# An antibody Fv against cytochrome c oxidase assembly factor 5

The target was cytochrome c oxidase assembly factor 5 from Zoopagomycota: MPSCDGIRDEYIECLLRSECVFIKRHSVEECVKNKDLATLIPERCHMLRQSLFECKRGLLDMRKRMRGHVDDSSKWSEE

The starting antibody Fv had these heavy and light variable domains: VH: QITLKESGPTLVKPTQTLTLTCTVSGFSLTDDYVHWIRQPPGKALEWLGVISPDGNPYYNAAFMSRLTITKDNSKNQVVLTMNNMDPVDTATYYCARSSLTLYALDYWGQGTLVTVSS VL: DIQMTQSPSSLSASVGDRVTITCKASQDISNKVAWYQQKPGKAPKLLIYDASKRHTGVPDRFSGSGYGTDFTFTISSLQPEDIATYFCQQDYTGNLTFGQGTKLEIK

Co-folded model of the target and the binder:
């Protein structure tokens, strides 16, 4: 089964090294939540955030897919 | 500064539909997950479901046939609807937040006791 | 679904004591355990996440450990304000489950 831990850890590390956190000394949560600080975060961090969201959606959707798609399991086994 | 608050009726008759509203502040519903959890008196917490930032709800299978979770991002409101209430559904109902990086429930509302009786 | 079996169900201890509470998961859940404190009439408060990480503002006396199926929550030196019920919770799957709780009282 896929795990989201690798993506999560990479995203957090990306934030910790960002200008927002490392240089300006804001907290990680402030940097993520405050839209005025978004430009102080590298684009790679934003892409990792999106990847993490999609990974977590996949974990939640597993129950929904099993209910709605009988043969969709082949996509999951190739990962 | 992050807050959640449950509102709605405190007394519901059997077979009626319960509607509870969670009003949030200090975060955007487009960023974080909001869960519904209940606690029957003297018993363990029971997870009911969650609504994701993109608006997709996910439910505990034990309650799936009776639950609907929706939200209005602009009003900062998440709504729980639970059909066909029964006295065993008497509980304190909570809404709670989790984030993308922390799936644990880091901020909770104060809870609202819903009593189901004739 | 993953069952979280918590022990003991209740516990009495003196101020200054070391308190230990355990949770056992019905399957391997990695480090995906959170611990909550709930005082009478109040909502739960998150203390520990990912088995061992303290949430913001949580005093150093609270700690957690474990991996796989066996998890431990510890209060290193019990304070009077720590009277509460404590719950573990797994977040390994999308269907969250909670332990039944441990009621902690001061002797």
């Amino acid at each position: 089964m896929p795990s989201c831990d690798g993506i999560r850890d990479e995203y957090i590390e990306c934030l910790l090294r960002s200008e927002c956190v490392f240089i300006k000394r804001h907290s990680v949560e402030e940097c993520v939540k405050n839209k005025d600080l978004a430009t102080l975060i590298p684009e790679r961090c934003h892409m990792l955030r999106q990847s993490l969201f999609e990974c977590k959606r996949g974990l939640l959707d597993m129950r929904k897919r099993m209910r709605g798609h009988v043969d969709d399991s082949s996509k999951w086994s190739e990962e | 500064q992050i807050t959640l608050k449950e509102s709605g009726p405190t007394l519901v008759k059997p077979t009626q539909t319960l509607t509870l509203t969670c009003t949030v502040s200090g975060f955007s519903l487009t960023d974080d997950y909001v869960h519904w959890i209940r606690q029957p008196p003297g018993k363990a917490l029971e997870w009911l479901g969650v609504i994701s930032p993109d608006g997709n709800p996910y439910y505990n299978a034990a309650f799936m046939s009776r639950l609907t979770i929706t939200k209005d991002n602009s009003k900062n409101q998440v709504v729980l609807t639970m059909n066909n209430m029964d006295p065993v559904d008497t509980a304190t109902y909570y809404c709670a937040r989790s984030s993308l990086t922390l799936y644990a429930l880091d901020y909770w509302g104060q809870g609202t006791l819903v009593t189901v009786s004739s | 679904d993953i069952q979280m079996t918590q022990s003991p169900s209740s516990l009495s201890a003196s101020v200054g004591d070391r308190v230990t509470i355990t949770c056992k998961a019905s399957q391997d859940i990695s480090n995906k355990v959170a611990w909550y404190q709930q005082k009478p009439g109040k909502a739960p408060k998150l203390l520990i996440y990912d088995a061992s990480k303290r949430h913001t503002g949580v005093p150093d006396r609270f700690s957690g450990s474990g991996y796989g199926t066996d998890f431990t929550f510890t209060i290193s030196s019990l304070q009077p304000e720590d009277i509460a019920t404590y719950f573990c919770q797994q977040d390994y799957t999308g269907n969250l489950t909670f332990g039944q709780g441990t009621k902690l009282e001061i002797k």

The site lay almost entirely on the target's helices. It combined hydrophobic side chains, among them Ile12, Leu52, Phe53 and Leu60, with many basic ones, including Arg8, Lys33, Arg49, Lys56 and Arg57, and a few acids.

Antibody residues are marked heavy or light and numbered sequentially along each chain; residues without a chain label belong to the target. Each mutant was made from, and compared with, the working design, meaning the best one so far. All structures, and all judgments of whether a change strengthened or weakened binding, came from computation rather than measurement.

## CDR-H3 and the flanking loops

Changing heavy Leu100 to Arg, in CDR-H3, was predicted to be damaging. The leucine had rested against Arg49, Leu52 and Phe53 of the target, whereas the mutant could not be placed reliably. A positive charge was probably ill suited to a hydrophobic patch already bordered by an arginine.

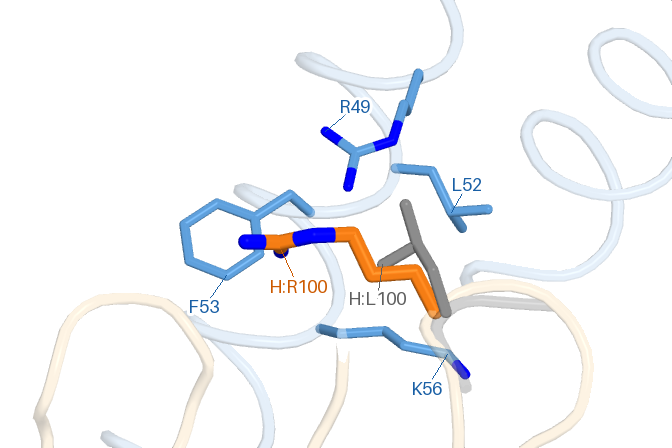
Heavy Leu100 to Arg is overlaid on the earlier pose, with the old side chain gray, the new one orange, and target Arg49, Leu52, Phe53 and Lys56 blue. Here and below, any dashes link polar atoms that lie close in one sampled model; the discussion ignores those that don't recur across predictions.

Next door, heavy Thr101 to Gln gave a far poorer predicted binder. Threonine had fitted against Arg8, Tyr11 and Ile12, and no dependable arrangement emerged with glutamine. The longer, more polar side chain may have been unable to use a space that suited a compact, branched one.

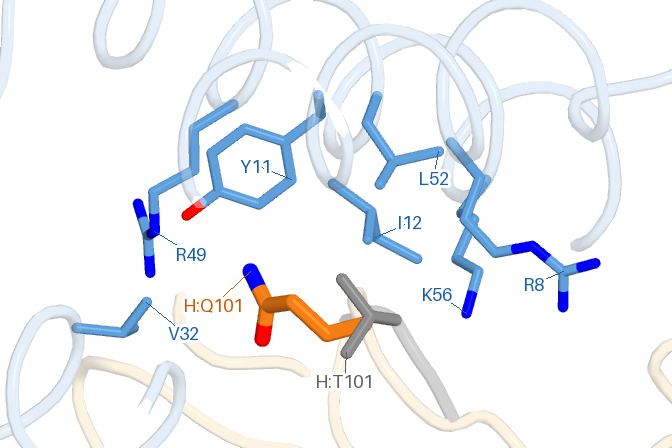
Heavy Thr101 to Gln is superimposed on the earlier pose, among target residues including Arg8, Tyr11 and Ile12.

In CDR-H1, heavy Asp31 to Gly was expected to hurt binding. The aspartate had formed a salt bridge with Arg49, which glycine had no side chain to replace. The mutant's position was uncertain, but loss of that charge pair, perhaps with added loop flexibility, was a likely cause.

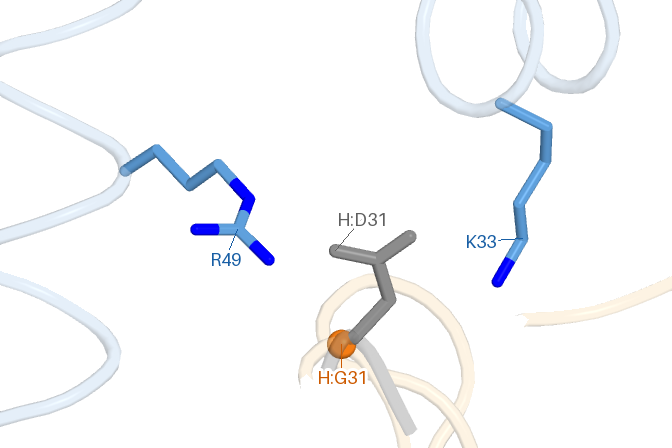
Heavy Asp31 to Gly is laid onto the earlier pose beside target Lys33 and Arg49.

The modelled interaction became much weaker on changing light Gly94 to Leu in CDR-L3. Glycine had only grazed Leu60, and the leucine's contacts could not be established. There may have been no room for a side chain, or the loop may have needed a backbone shape that glycine adopts most easily.

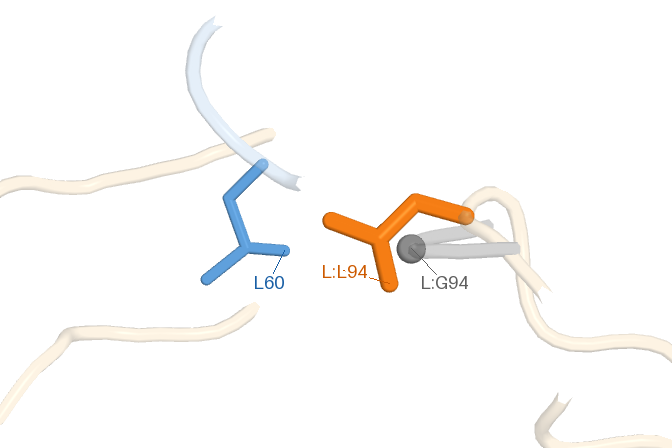
Light Gly94 to Leu appears on the earlier pose with target Leu60.

Back in CDR-H3, heavy Leu100 to Val was predicted to destabilize the complex. No clear binding geometry replaced the leucine's packing with Arg49, Leu52 and Phe53. Valine is hydrophobic but one carbon shorter, so this result and the arginine mutant together suggested a need for both nonpolar character and sufficient reach.

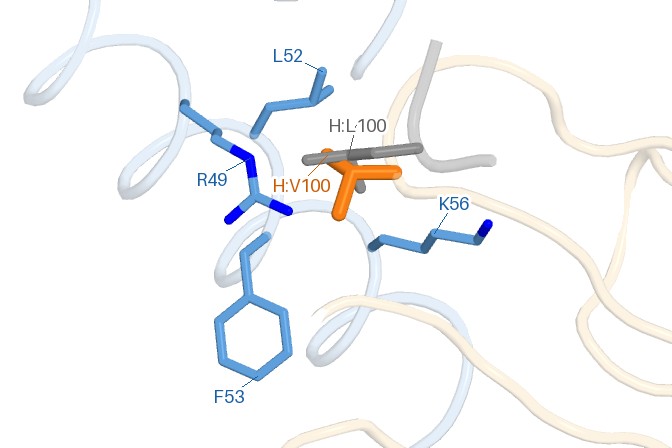
Heavy Leu100 to Val is shown with target Arg49, Leu52, Phe53 and Lys56.

## Aromatic and acidic residues of CDR-H2, CDR-H1 and CDR-L2

Heavy Tyr58 to Trp, in CDR-H2, made a poorer predicted binder. Tyrosine had done two jobs, lying against Leu60 and Asp61 and hydrogen bonding to Asp61. The mutant had no well-defined placement. Tryptophan kept an aromatic surface, but its larger ring and differently positioned donor probably could not reproduce both interactions.

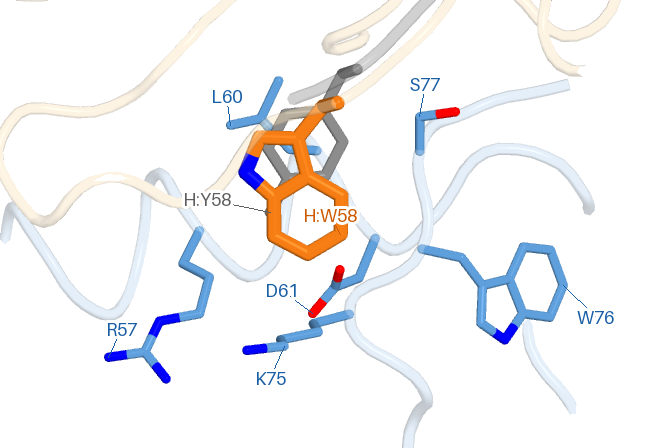
Heavy Tyr58 to Trp is shown among target residues including Arg57, Leu60 and Asp61.

Changing heavy Asp32 to Phe, in CDR-H1, was predicted to be severely damaging. The aspartate had held no steady contact with the target and the mutant's contacts were unresolved, so neither explained the result. One possibility was that a bulky, uncharged ring was poorly accommodated near the charged Glu29 and Lys33.

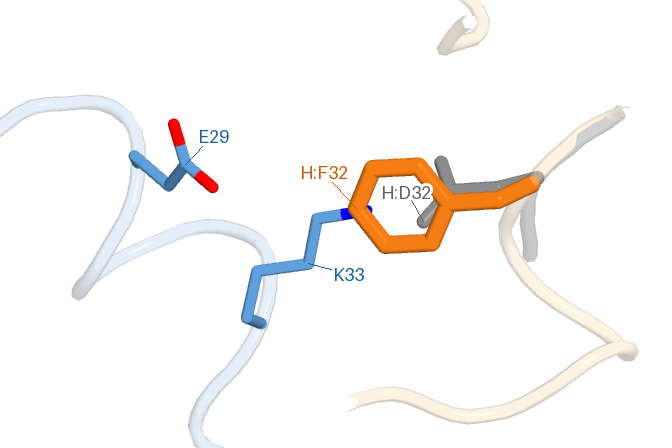
Heavy Asp32 to Phe is overlaid on the earlier pose near target Glu29 and Lys33.

With heavy Tyr58 to Met, the modelled interaction got weaker. Methionine could in principle cover part of Leu60, although no trustworthy structure showed it doing so. It lacked the tyrosine's rigid ring and the hydroxyl suited to Asp61, and either loss could have mattered.

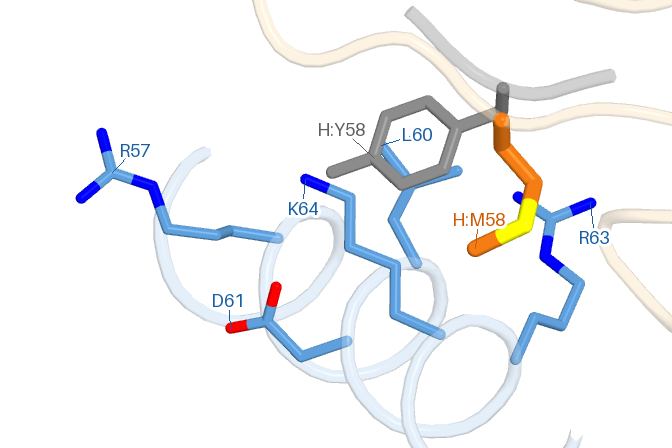
Heavy Tyr58 to Met is drawn with target Arg57, Leu60, Asp61, Arg63 and Lys64.

In CDR-L2, light Asp50 to His was expected to hurt binding greatly. The aspartate had made a salt bridge with Arg8, and the mutant did not settle into a convincing complex. Light Lys32 and light Lys53 had also lain close to Arg8, so the acid may have been offsetting repulsion within a cluster of positive charges.

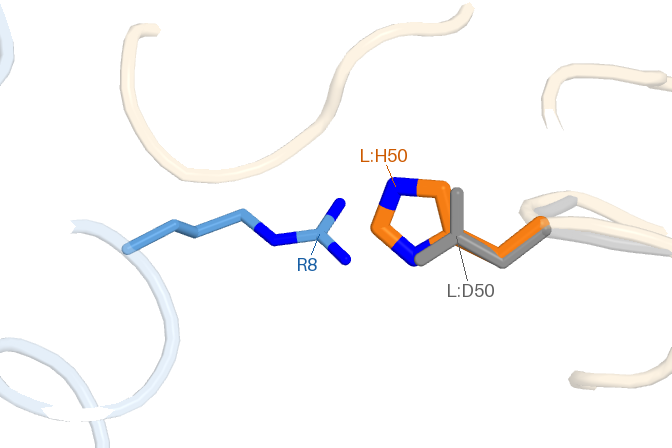
Light Asp50 to His is superimposed on the earlier pose beside target Arg8.

Heavy Asp32 to Ile was predicted to destabilize the complex. Again there was no steady old contact or reliable new one to account for the outcome. Since both hydrophobic replacements fared badly, the position seemed to prefer a small acid, whether for loop shape or for attraction to a basic surface.

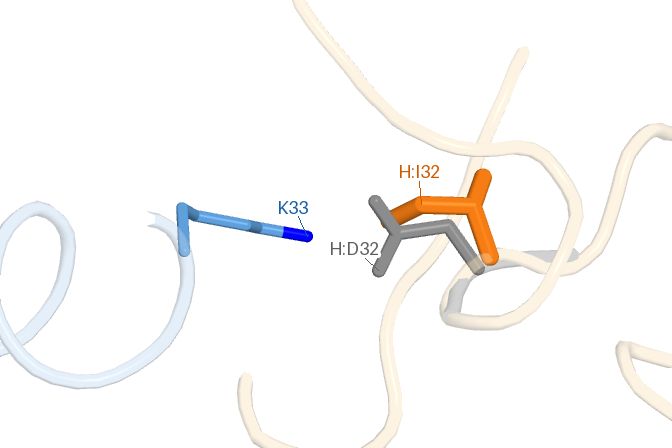
Heavy Asp32 to Ile is laid onto the earlier pose near target Lys33.

Changing light Asp50 to Gln produced a much poorer predicted binder. Its orientation on the target remained unclear. Glutamine can hydrogen bond to arginine but cannot replace the salt bridge with Arg8. Taken with the histidine mutant, this implied that polarity without negative charge was insufficient.

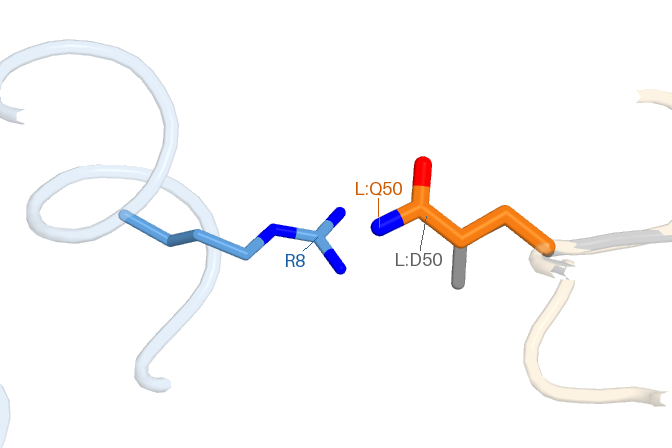
Light Asp50 to Gln appears on the earlier pose with target Arg8.

Heavy Tyr58 to Leu sharply weakened the modelled interaction. Leucine could not hydrogen bond to Asp61, and its branched shape may have been a poor substitute for a flat ring against Leu60, though its own contacts were undetermined. None of the three replacements had matched tyrosine, and the starting Fv remained the working design.

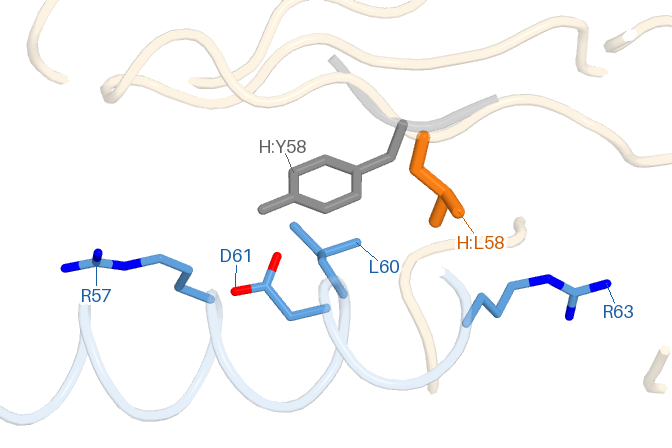
Heavy Tyr58 to Leu is overlaid on the earlier pose with target Arg57, Leu60, Asp61 and Arg63.

## The helical surface from Phe53 to Arg63

Changing heavy Ser52 to Leu, in CDR-H2, was predicted to be advantageous. Serine had made no lasting contact, whereas leucine nestled against Phe53, Arg57 and Leu60. The antibody also shifted on the target, and heavy Arg97 lost its salt bridge with Glu29. The added nonpolar packing apparently outweighed that loss, and this mutant became the working design.

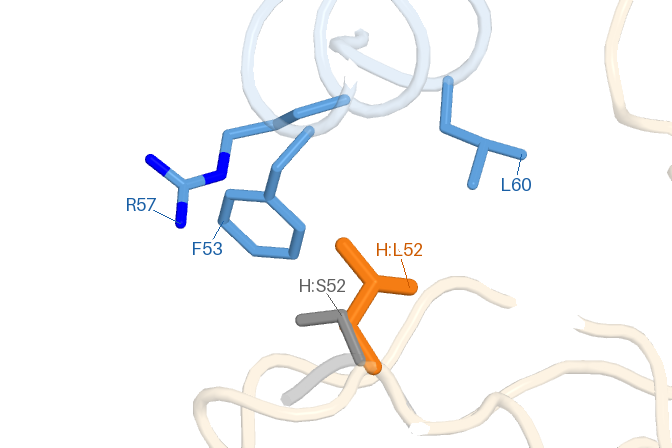
Heavy Ser52 to Leu is shown with target Phe53, Arg57 and Leu60.

In CDR-H3, heavy Tyr103 to Val was expected to hurt binding. Tyrosine had lain against Lys56, which valine scarcely reached, and heavy Thr101 also lost its packing with Arg8. The ring may therefore have both covered the lysine's hydrocarbon chain and supported the neighbouring part of the loop. The tyrosine was retained.

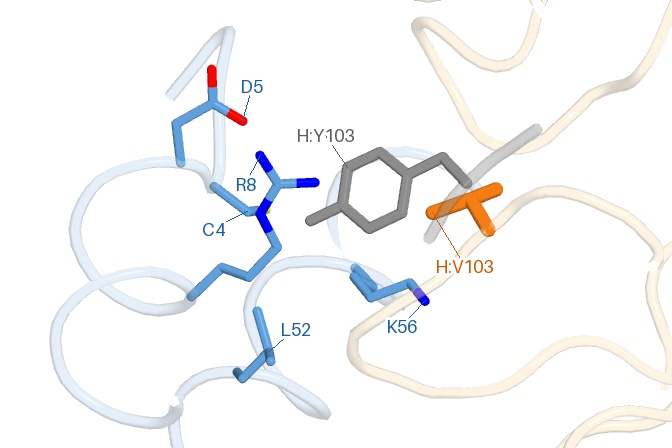
Heavy Tyr103 to Val is drawn among target residues including Arg8, Leu52 and Lys56.

Heavy Ser99 to Ile, in the same loop, gave a better predicted binder. Both residues made a backbone hydrogen bond to Lys56, and isoleucine added no target contact, so the contacts left the gain unexplained. A branched side chain might have steadied the loop. The change joined heavy Leu52 in the working design.

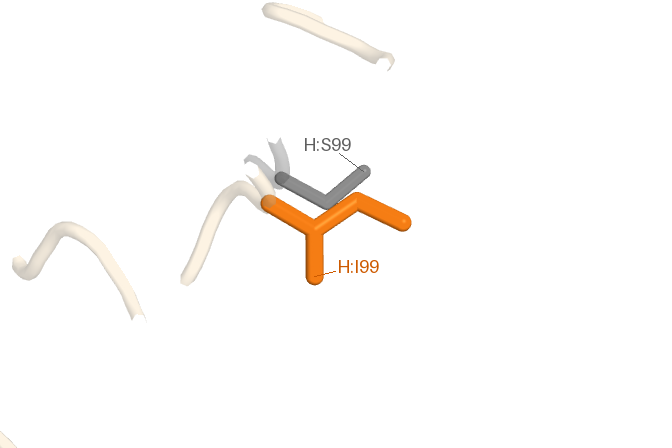
Heavy Ser99 to Ile is shown with no target residue close enough to be drawn.

In CDR-L3, light Asn95 to Leu was predicted to stabilize the complex. Asparagine had merely brushed Leu60, while leucine packed against both Leu60 and Arg63, plausibly burying more nonpolar surface. Elsewhere, Arg8 gained a backbone hydrogen bond with heavy Thr101 and packing from heavy Tyr103, and it no longer lay close to the like charge of light Lys53. Heavy Val50 lost its contact with Leu60, and heavy Ile99 its hydrogen bond to Lys56. The benefit may have reflected this whole rearrangement, and the change was kept.

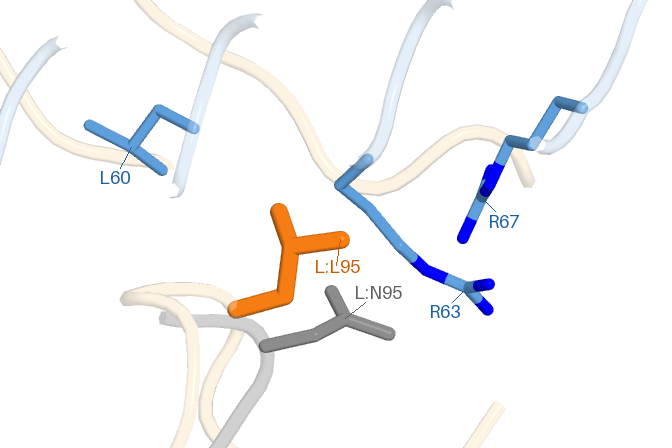
Light Asn95 to Leu is shown with target Leu60, Arg63 and Arg67.

## The interface as a whole

The best design combined heavy Ser52 to Leu, heavy Ser99 to Ile and light Asn95 to Leu, and was a far better predicted binder than the starting Fv.

Its sequence was: VH: QITLKESGPTLVKPTQTLTLTCTVSGFSLTDDYVHWIRQPPGKALEWLGVILPDGNPYYNAAFMSRLTITKDNSKNQVVLTMNNMDPVDTATYYCARSILTLYALDYWGQGTLVTVSS VL: DIQMTQSPSSLSASVGDRVTITCKASQDISNKVAWYQQKPGKAPKLLIYDASKRHTGVPDRFSGSGYGTDFTFTISSLQPEDIATYFCQQDYTGLLTFGQGTKLEIK

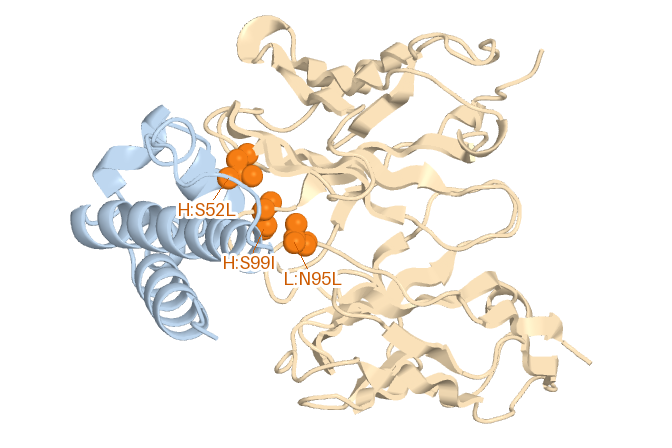
The whole final complex is shown with the target pale blue, the antibody pale orange, and the side chains that differ from the start as orange spheres.

In this confidently modelled interface, the predictions favored broad hydrophobic coverage of the target's Leu52, Phe53 and Leu60, supplied largely by leucines at heavy 52, heavy 100 and light 95. They favored tyrosine at heavy 58, for packing and a hydrogen bond to Asp61, and at heavy 103, against Arg8 and Lys56. Compact threonine suited heavy 101, and isoleucine was preferred to serine at heavy 99, possibly for an indirect reason.

Around this core, the predictions favored acids facing the target's basic residues: heavy Asp31 with Arg49, light Asp50 with Arg8, and heavy Asp32, which formed a salt bridge with Lys33 in the final complex. Other pairs were present but not tested directly: heavy Asp54 with Arg57, light Asp1 with Arg63, light Lys32 with Asp5 and, once again, heavy Arg97 with Glu29.

The predictions argued against removing the tested acids, replacing either tyrosine, putting a positive or shorter side chain at heavy 100, and adding bulk at heavy 101 or light 94. They favored adding nonpolar packing where a small polar residue fell short of the surface around Leu60, while keeping the surrounding acids in place.